Designing a minibinder against a Parabacteroides RelE/ParE family toxin

Target, a type II toxin-antitoxin system toxin: MAYQVKWMPNAQSQRKEILYYGLQAFGLNAARKMRESIIHMADLLERNPYMGMQEPLLSHYTYTYRSFVFHANYKLVYRVDEATYTIIVVAIWDTRREPKSLANDIDL

Starting binder, 92 residues: NVKEILEEALPVLKEIKKKGKAEPENIEVIEELLNMDLDKKSRDLVFKMMLIVVLGEGDDDDGLDEDEKEKLKKMAEKLIDKVKERIKELSQ

Predicted complex (target, then binder):
């Protein structure tokens, strides 16, 4: 089965914010490398939908959320919709932030 | 001259508005602006220009979906308006 990645609106905004911060703080090449890393991880996730571990901070919700660290300071947070063969990315999370804030920043 | 280089950047933004991306050879003018000593207002615009360039980079396999690409084109349209306004301010 071929899965496709979809980015929820909050995850799209977080991706944009991370790239914008990278541009301002570290320059164009750093922003490009971050974008390539995000794309690479999304491609891996399409081939391996369950590669992320179950997200402990979101264990009390109806959906099973998973996450995968792809950068020193960031992880992708997602869920798998097997009915539509879709990997739904709900956040790119800065792992240095307060862990309990994660539930506030996802689309549900 | 910041005004003149901002004017040269407008075609790149129009390309993104139309196509959802800019050819790599066309972004050099925006890179030049990033290296200039700019006032804060102009610098914020230039960072936004480069953001939409970076967001639009990539091919169909790993790029934006159609909805995201349409949002990018609208971002470019709004940014064109702001750059034109800034050019007008710098002419006064």

The site was a mostly helical face of the toxin. Target Leu19, Tyr20, Leu23 and Leu28 formed a hydrophobic patch, flanked by basic Arg15, Lys16, Arg32 and Arg35. The binder laid its third helix across this patch, with help from the second helix, the fourth helix and a loop. All structures were computed, and each effect came from comparing predicted interfaces rather than from measurement. Every variant was built on the template, meaning the best design up to that point.

Applied to the starting template, Lys48→Glu was predicted to disfavor binding. Lys48, in the third helix, had only grazed target Tyr20, yet with Glu the complex could not be modelled confidently. So faint a contact did not explain the loss.

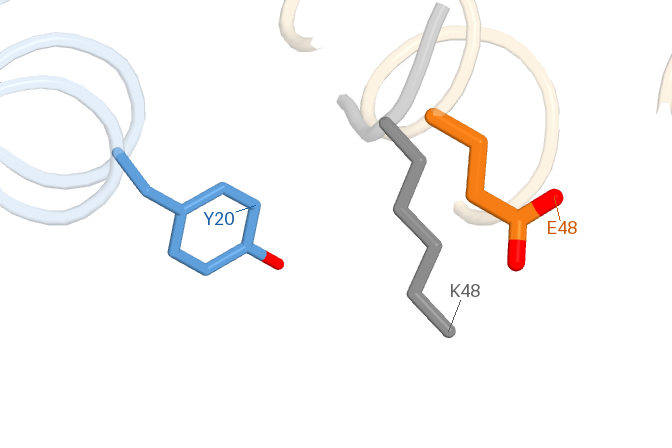
Lys48→Glu beside target Tyr20, with the old side chain gray, the new one orange and target residues blue. Each close-up shows one of several predicted models, with close polar atoms joined by dashes; the text counts only contacts that most of the models share.

Versus the template, the Phe47→Ile variant was predicted to be the weaker binder. Phe47, also in the third helix, had rested against target Tyr20, Leu23 and Gln24, while Ile gave no reliable placement. Ile is still hydrophobic, but it branches right next to the backbone, which may have suited this surface or the helix poorly.

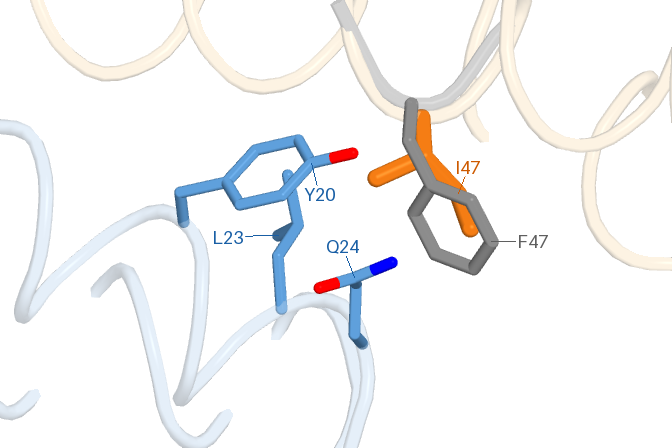
Phe47→Ile with target Tyr20, Leu23 and Gln24.

Incorporating Leu34→Asp was expected to boost affinity, and this variant became the template. Neither residue at this second-helix position held a steady contact with the toxin. Elsewhere, binder Val54 gained packing against target Leu19 and Ala31, so the benefit may have come from a shift in how the binder sat. An extra negative charge might also have suited the basic site.

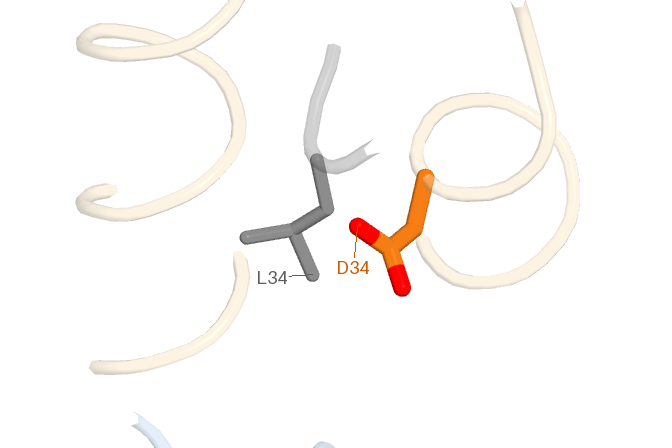
Leu34→Asp, with no target residue close enough to draw.

On the new template, Phe47→Glu + Leu64→Tyr disfavored binding in the prediction. Glu47 only skimmed target Tyr20, Leu23 and Gln24, where Phe had packed. In the loop, Leu64 had brushed target Arg15 and Arg35, and Tyr brushed just Arg35. A carboxylate on a greasy surface was a plausible cause, but the two changes were not separated.

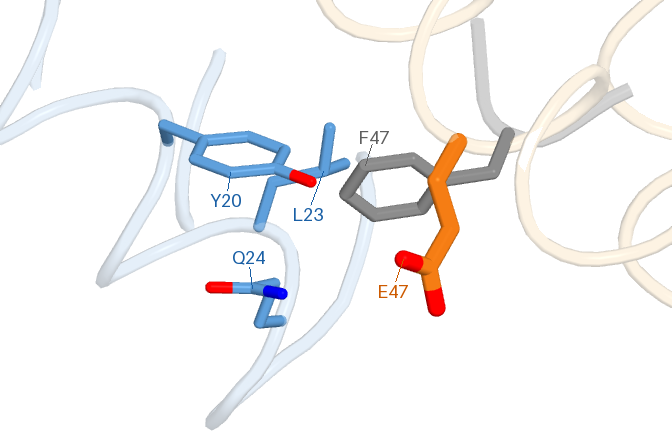
Phe47→Glu, from the double variant, with target Tyr20, Leu23 and Gln24.

Against the template, Leu55→Lys gave a far weaker predicted binder. Leu55, in the third helix, had packed against target Lys16, and the variant had no dependable docked structure. Leucine can lie along the hydrocarbon stem of a lysine, whereas a second lysine probably brought repulsion into an already positive area.

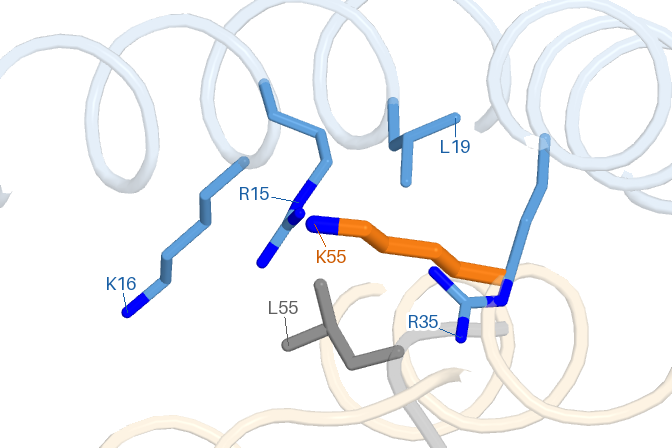
Leu55→Lys laid onto the earlier design's pose, with target Arg15, Lys16, Leu19 and Arg35.

Introducing Leu51→Pro was expected to reduce affinity sharply. Leu51 had sat against target Tyr20 and Leu23, and with Pro the binder's position became uncertain. Proline offers less hydrophobic reach and lacks the backbone NH that a helix needs, so it likely damaged both the contact and the third helix itself.

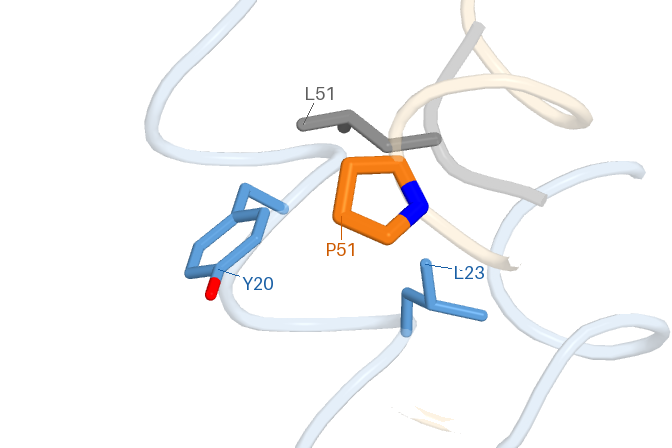
Leu51→Pro with target Tyr20 and Leu23.

Applied to the template, Met50→Ile strongly disfavored modelled binding. Met50, on the same helix, had nestled against target Leu23 and Leu28, but no convincing complex emerged with Ile. The long, flexible methionine could presumably adapt to the two leucines in a way that a shorter, branched side chain could not.

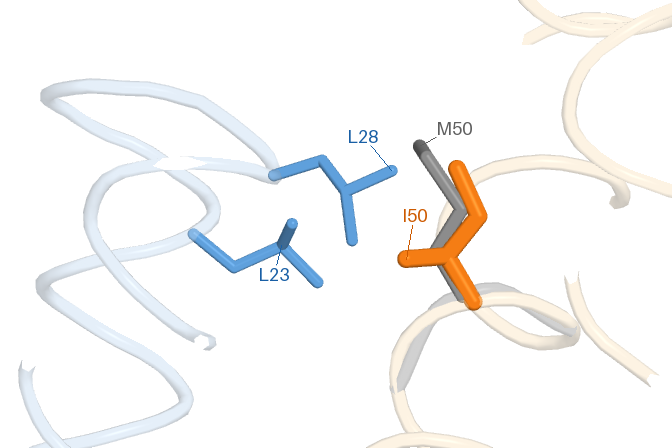
Met50→Ile with target Leu23 and Leu28.

Compared with the template, the Glu68→Lys variant was predicted to be much the weaker binder. Glu68, in the fourth helix, had packed on target Gln12 and formed a salt bridge with Arg15. The Lys version could not be placed with confidence, probably because the charge reversal turned that attraction into repulsion.

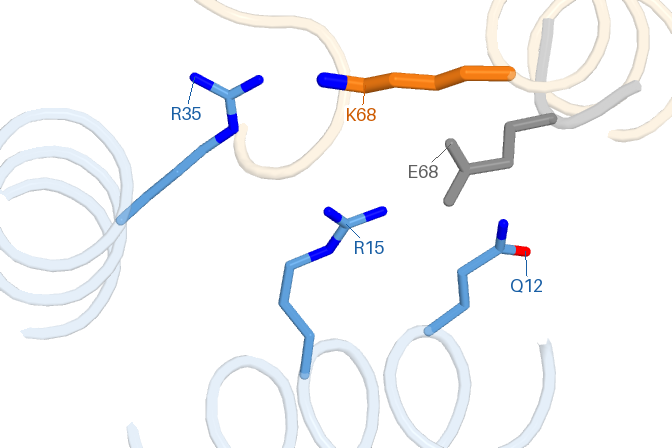
Glu68→Lys with target Gln12, Arg15 and Arg35.

Incorporating Phe47→Leu raised the predicted affinity, and the change was carried forward. Leu kept the packing that Phe had made on target Tyr20, Leu23 and Gln24, and binder Leu51 gained contact with target Lys16. An aromatic ring was evidently unnecessary. Since Ile, an isomer of Leu, had fared worse, shape seemed to matter: Leu branches farther from the backbone and is more comfortable in a helix.

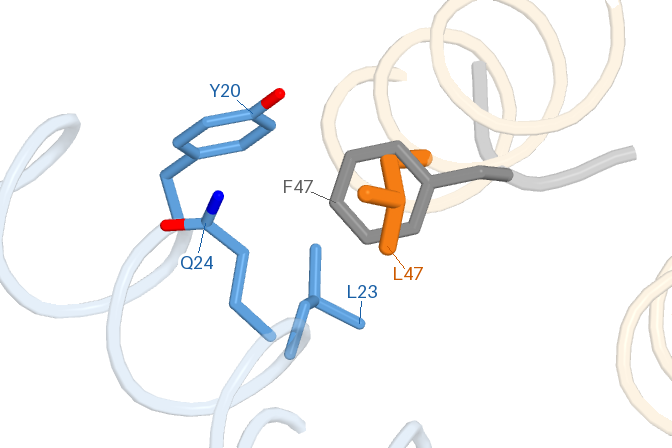
Phe47→Leu with target Tyr20, Leu23 and Gln24.

On that template, Glu57→Tyr + Glu68→Trp was computed to disfavor binding heavily. Glu57, in the loop after the third helix, had packed and formed a salt bridge with target Arg32, and had a backbone hydrogen bond with Arg35. Glu68 had engaged target Gln12 and Arg15. With both acids replaced by bulky aromatics, no trustworthy pose remained, though this variant alone could not apportion the blame.

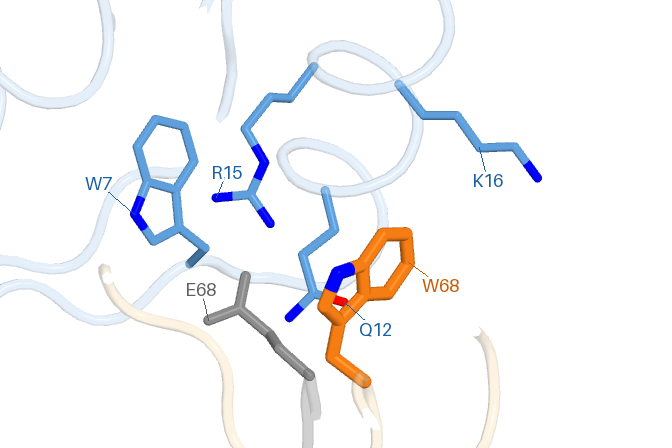
Glu68→Trp, from the double variant, with target Trp7, Gln12, Arg15 and Lys16.

Versus the template, the Lys71→Glu variant was the stronger predicted binder and took its place. This fourth-helix position traded a hydrogen bond to target Gln12 for a salt bridge with target Lys16. The gain probably came from replacing a positive charge near the toxin's basic residues with a complementary negative one.

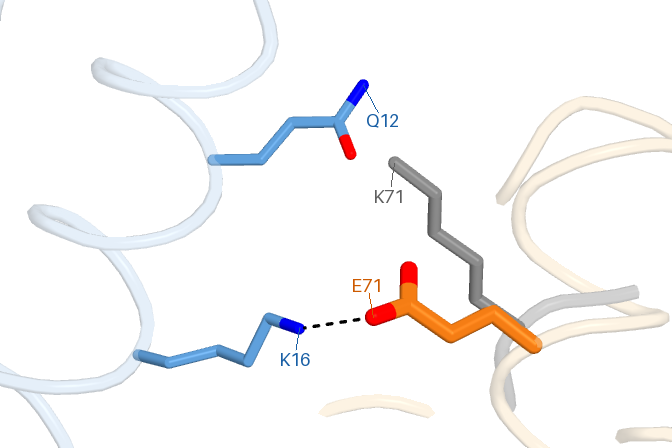
Lys71→Glu with target Gln12 and Lys16.

Introducing Glu57→Lys was expected to cut affinity severely. Glu57 had been paired with target Arg32 and hydrogen bonded through the backbone with Arg35, although it lay close to the like-charged target Glu36. Lys lost those interactions and put a positive charge beside Arg32, a likely source of repulsion. Binder Met50 picked up packing on target Leu28, while binder Ile30 lost it.

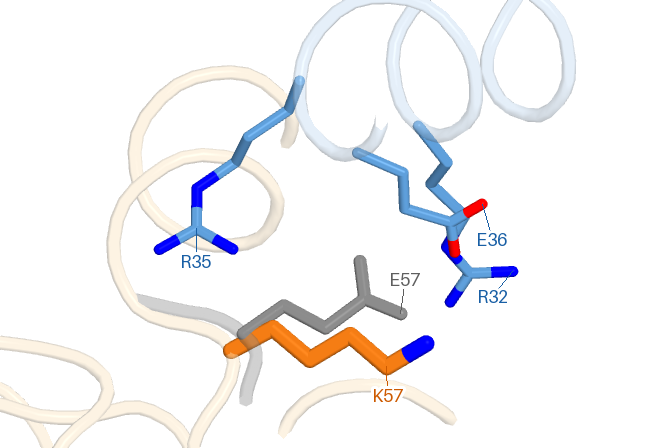
Glu57→Lys with target Arg32, Arg35 and Glu36.

Applied to the template, Glu31→Ile + Asp44→Met was predicted to disfavor binding by a wide margin. Glu31, in the second helix, had packed on target Leu28 and formed a salt bridge with Arg32, whereas Asp44, in the third, had scarcely reached target Tyr20. The variant had no well-defined docking. Losing the Glu31 contacts was the more obvious suspect, but neither change was tested alone.

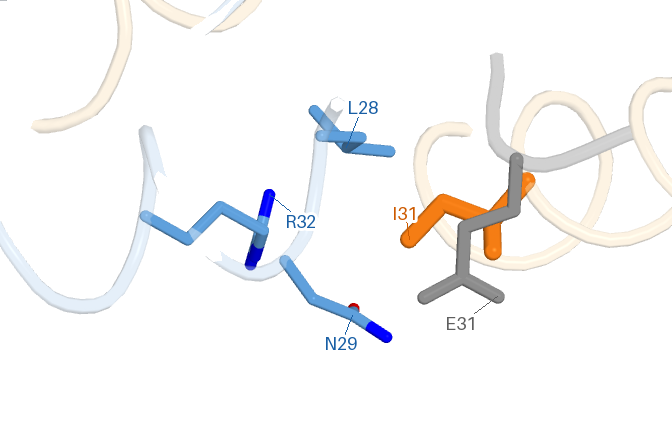
Glu31→Ile, from the double variant, with target Leu28, Asn29 and Arg32.

Next to the template, the Glu57→Ser variant was a far weaker binder by prediction. Ser gave up the packing and salt bridge with target Arg32 and the backbone hydrogen bond with Arg35, keeping only a faint touch on the latter. Target Leu28 again exchanged binder Ile30 for Met50. Because serine is neutral, repulsion could not account for every loss at this position.

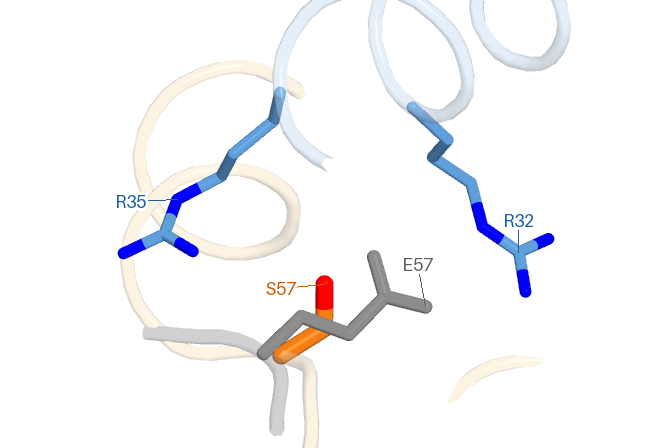
Glu57→Ser with target Arg32 and Arg35.

Incorporating Glu57→Tyr by itself was expected to leave affinity about the same, so the template stayed. Tyr also lost the interactions with target Arg32 and only grazed Arg35, and binder Leu47 slipped off target Gln24. The salt bridge was therefore dispensable in this case. Perhaps a large neutral side chain supported the loop better than Ser, but the contacts did not explain the difference. The result also cast suspicion on Glu68→Trp in the earlier double variant, albeit on a different template.

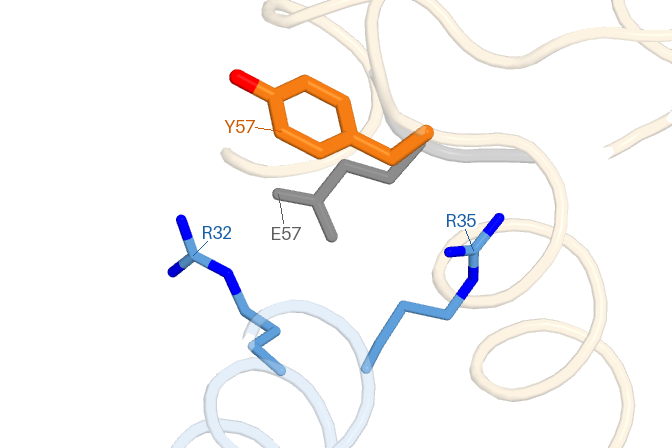
Glu57→Tyr with target Arg32 and Arg35.

Applied to the template, Glu28→Lys + Ile30→Met favored predicted binding, and both second-helix changes were kept. Binder position 28 had no steady target contact before or after, and Met30 only brushed target Leu28, where Ile had packed. Meanwhile binder Ile27 gained packing on target Arg32, as did Met50 on target Leu28. The helix may have settled into a better position, but neither change could be credited separately.

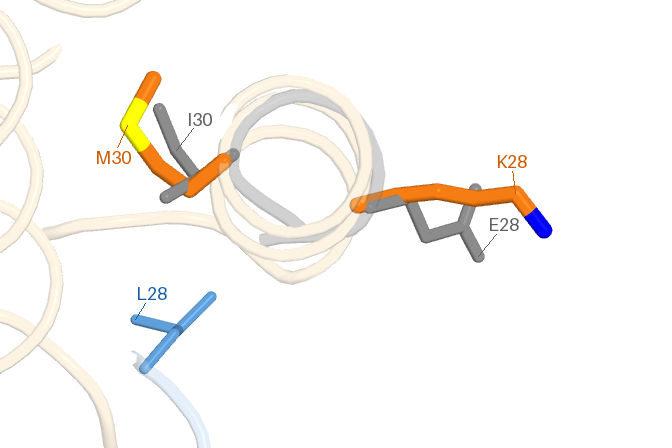
Glu28→Lys + Ile30→Met with target Leu28.

Versus this template, the Leu33→Ile variant was predicted to bind about equally well and was not adopted. Neither side chain at this second-helix position steadily touched the toxin. Binder Val54 gained packing on target Ala31 and binder Met75 lost it on target Lys16, with little net effect.

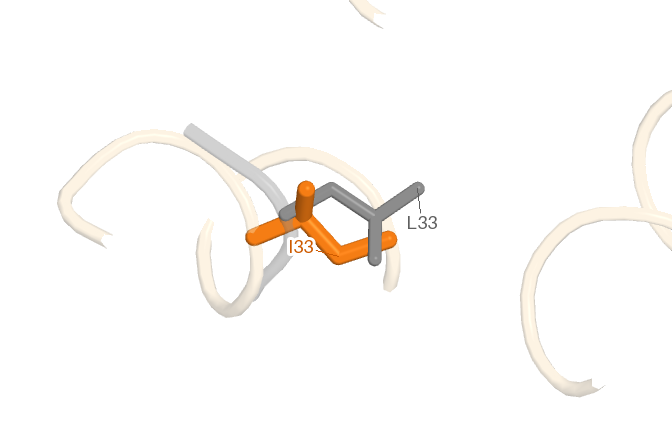
Leu33→Ile, with no target residue near enough to show.

The best design overall carried Glu28→Lys + Ile30→Met + Leu34→Asp + Phe47→Leu + Lys71→Glu. It was predicted to bind far better than the starting design, with a confidently modelled interface. In this complex, binder Asp34 did reach the toxin, packing on target Leu28 and hydrogen bonding to its backbone.

Final binder: NVKEILEEALPVLKEIKKKGKAEPENIKVMEELDNMDLDKKSRDLVLKMMLIVVLGEGDDDDGLDEDEKEELKKMAEKLIDKVKERIKELSQ

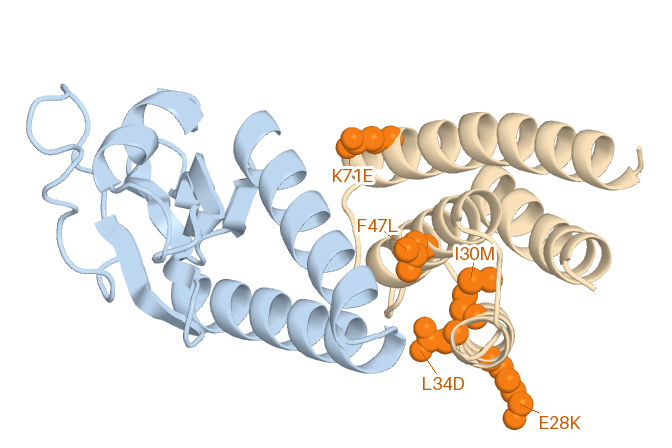
The whole final complex, with the target pale blue, the binder pale orange and the side chains that differ from the start as orange spheres.

Taken together, the predictions favored a hydrophobic third helix ringed by acids. Binder Leu47, Met50, Leu51 and Leu55 covered target Lys16, Leu19, Tyr20, Leu23, Gln24 and Leu28, while Val54 lay against target Arg32 and Arg35. Shape appeared to count here, with Leu preferred over Phe at 47 and Met over Ile at 50. Around that core, the models favored binder Glu68 facing target Arg15, Glu71 facing Lys16, and Glu31 and Glu57 facing Arg32, although the evidence for Glu31 came from a double change and Tyr could stand in at 57.

The predictions argued against Lys at binder positions 55, 57 and 68, Ile at 47 and 50, Pro at 51 and Ser at 57. They also disfavored Glu at 48, so added negative charge was no general remedy. It seemed to help most clearly where it met a particular basic side chain on the toxin.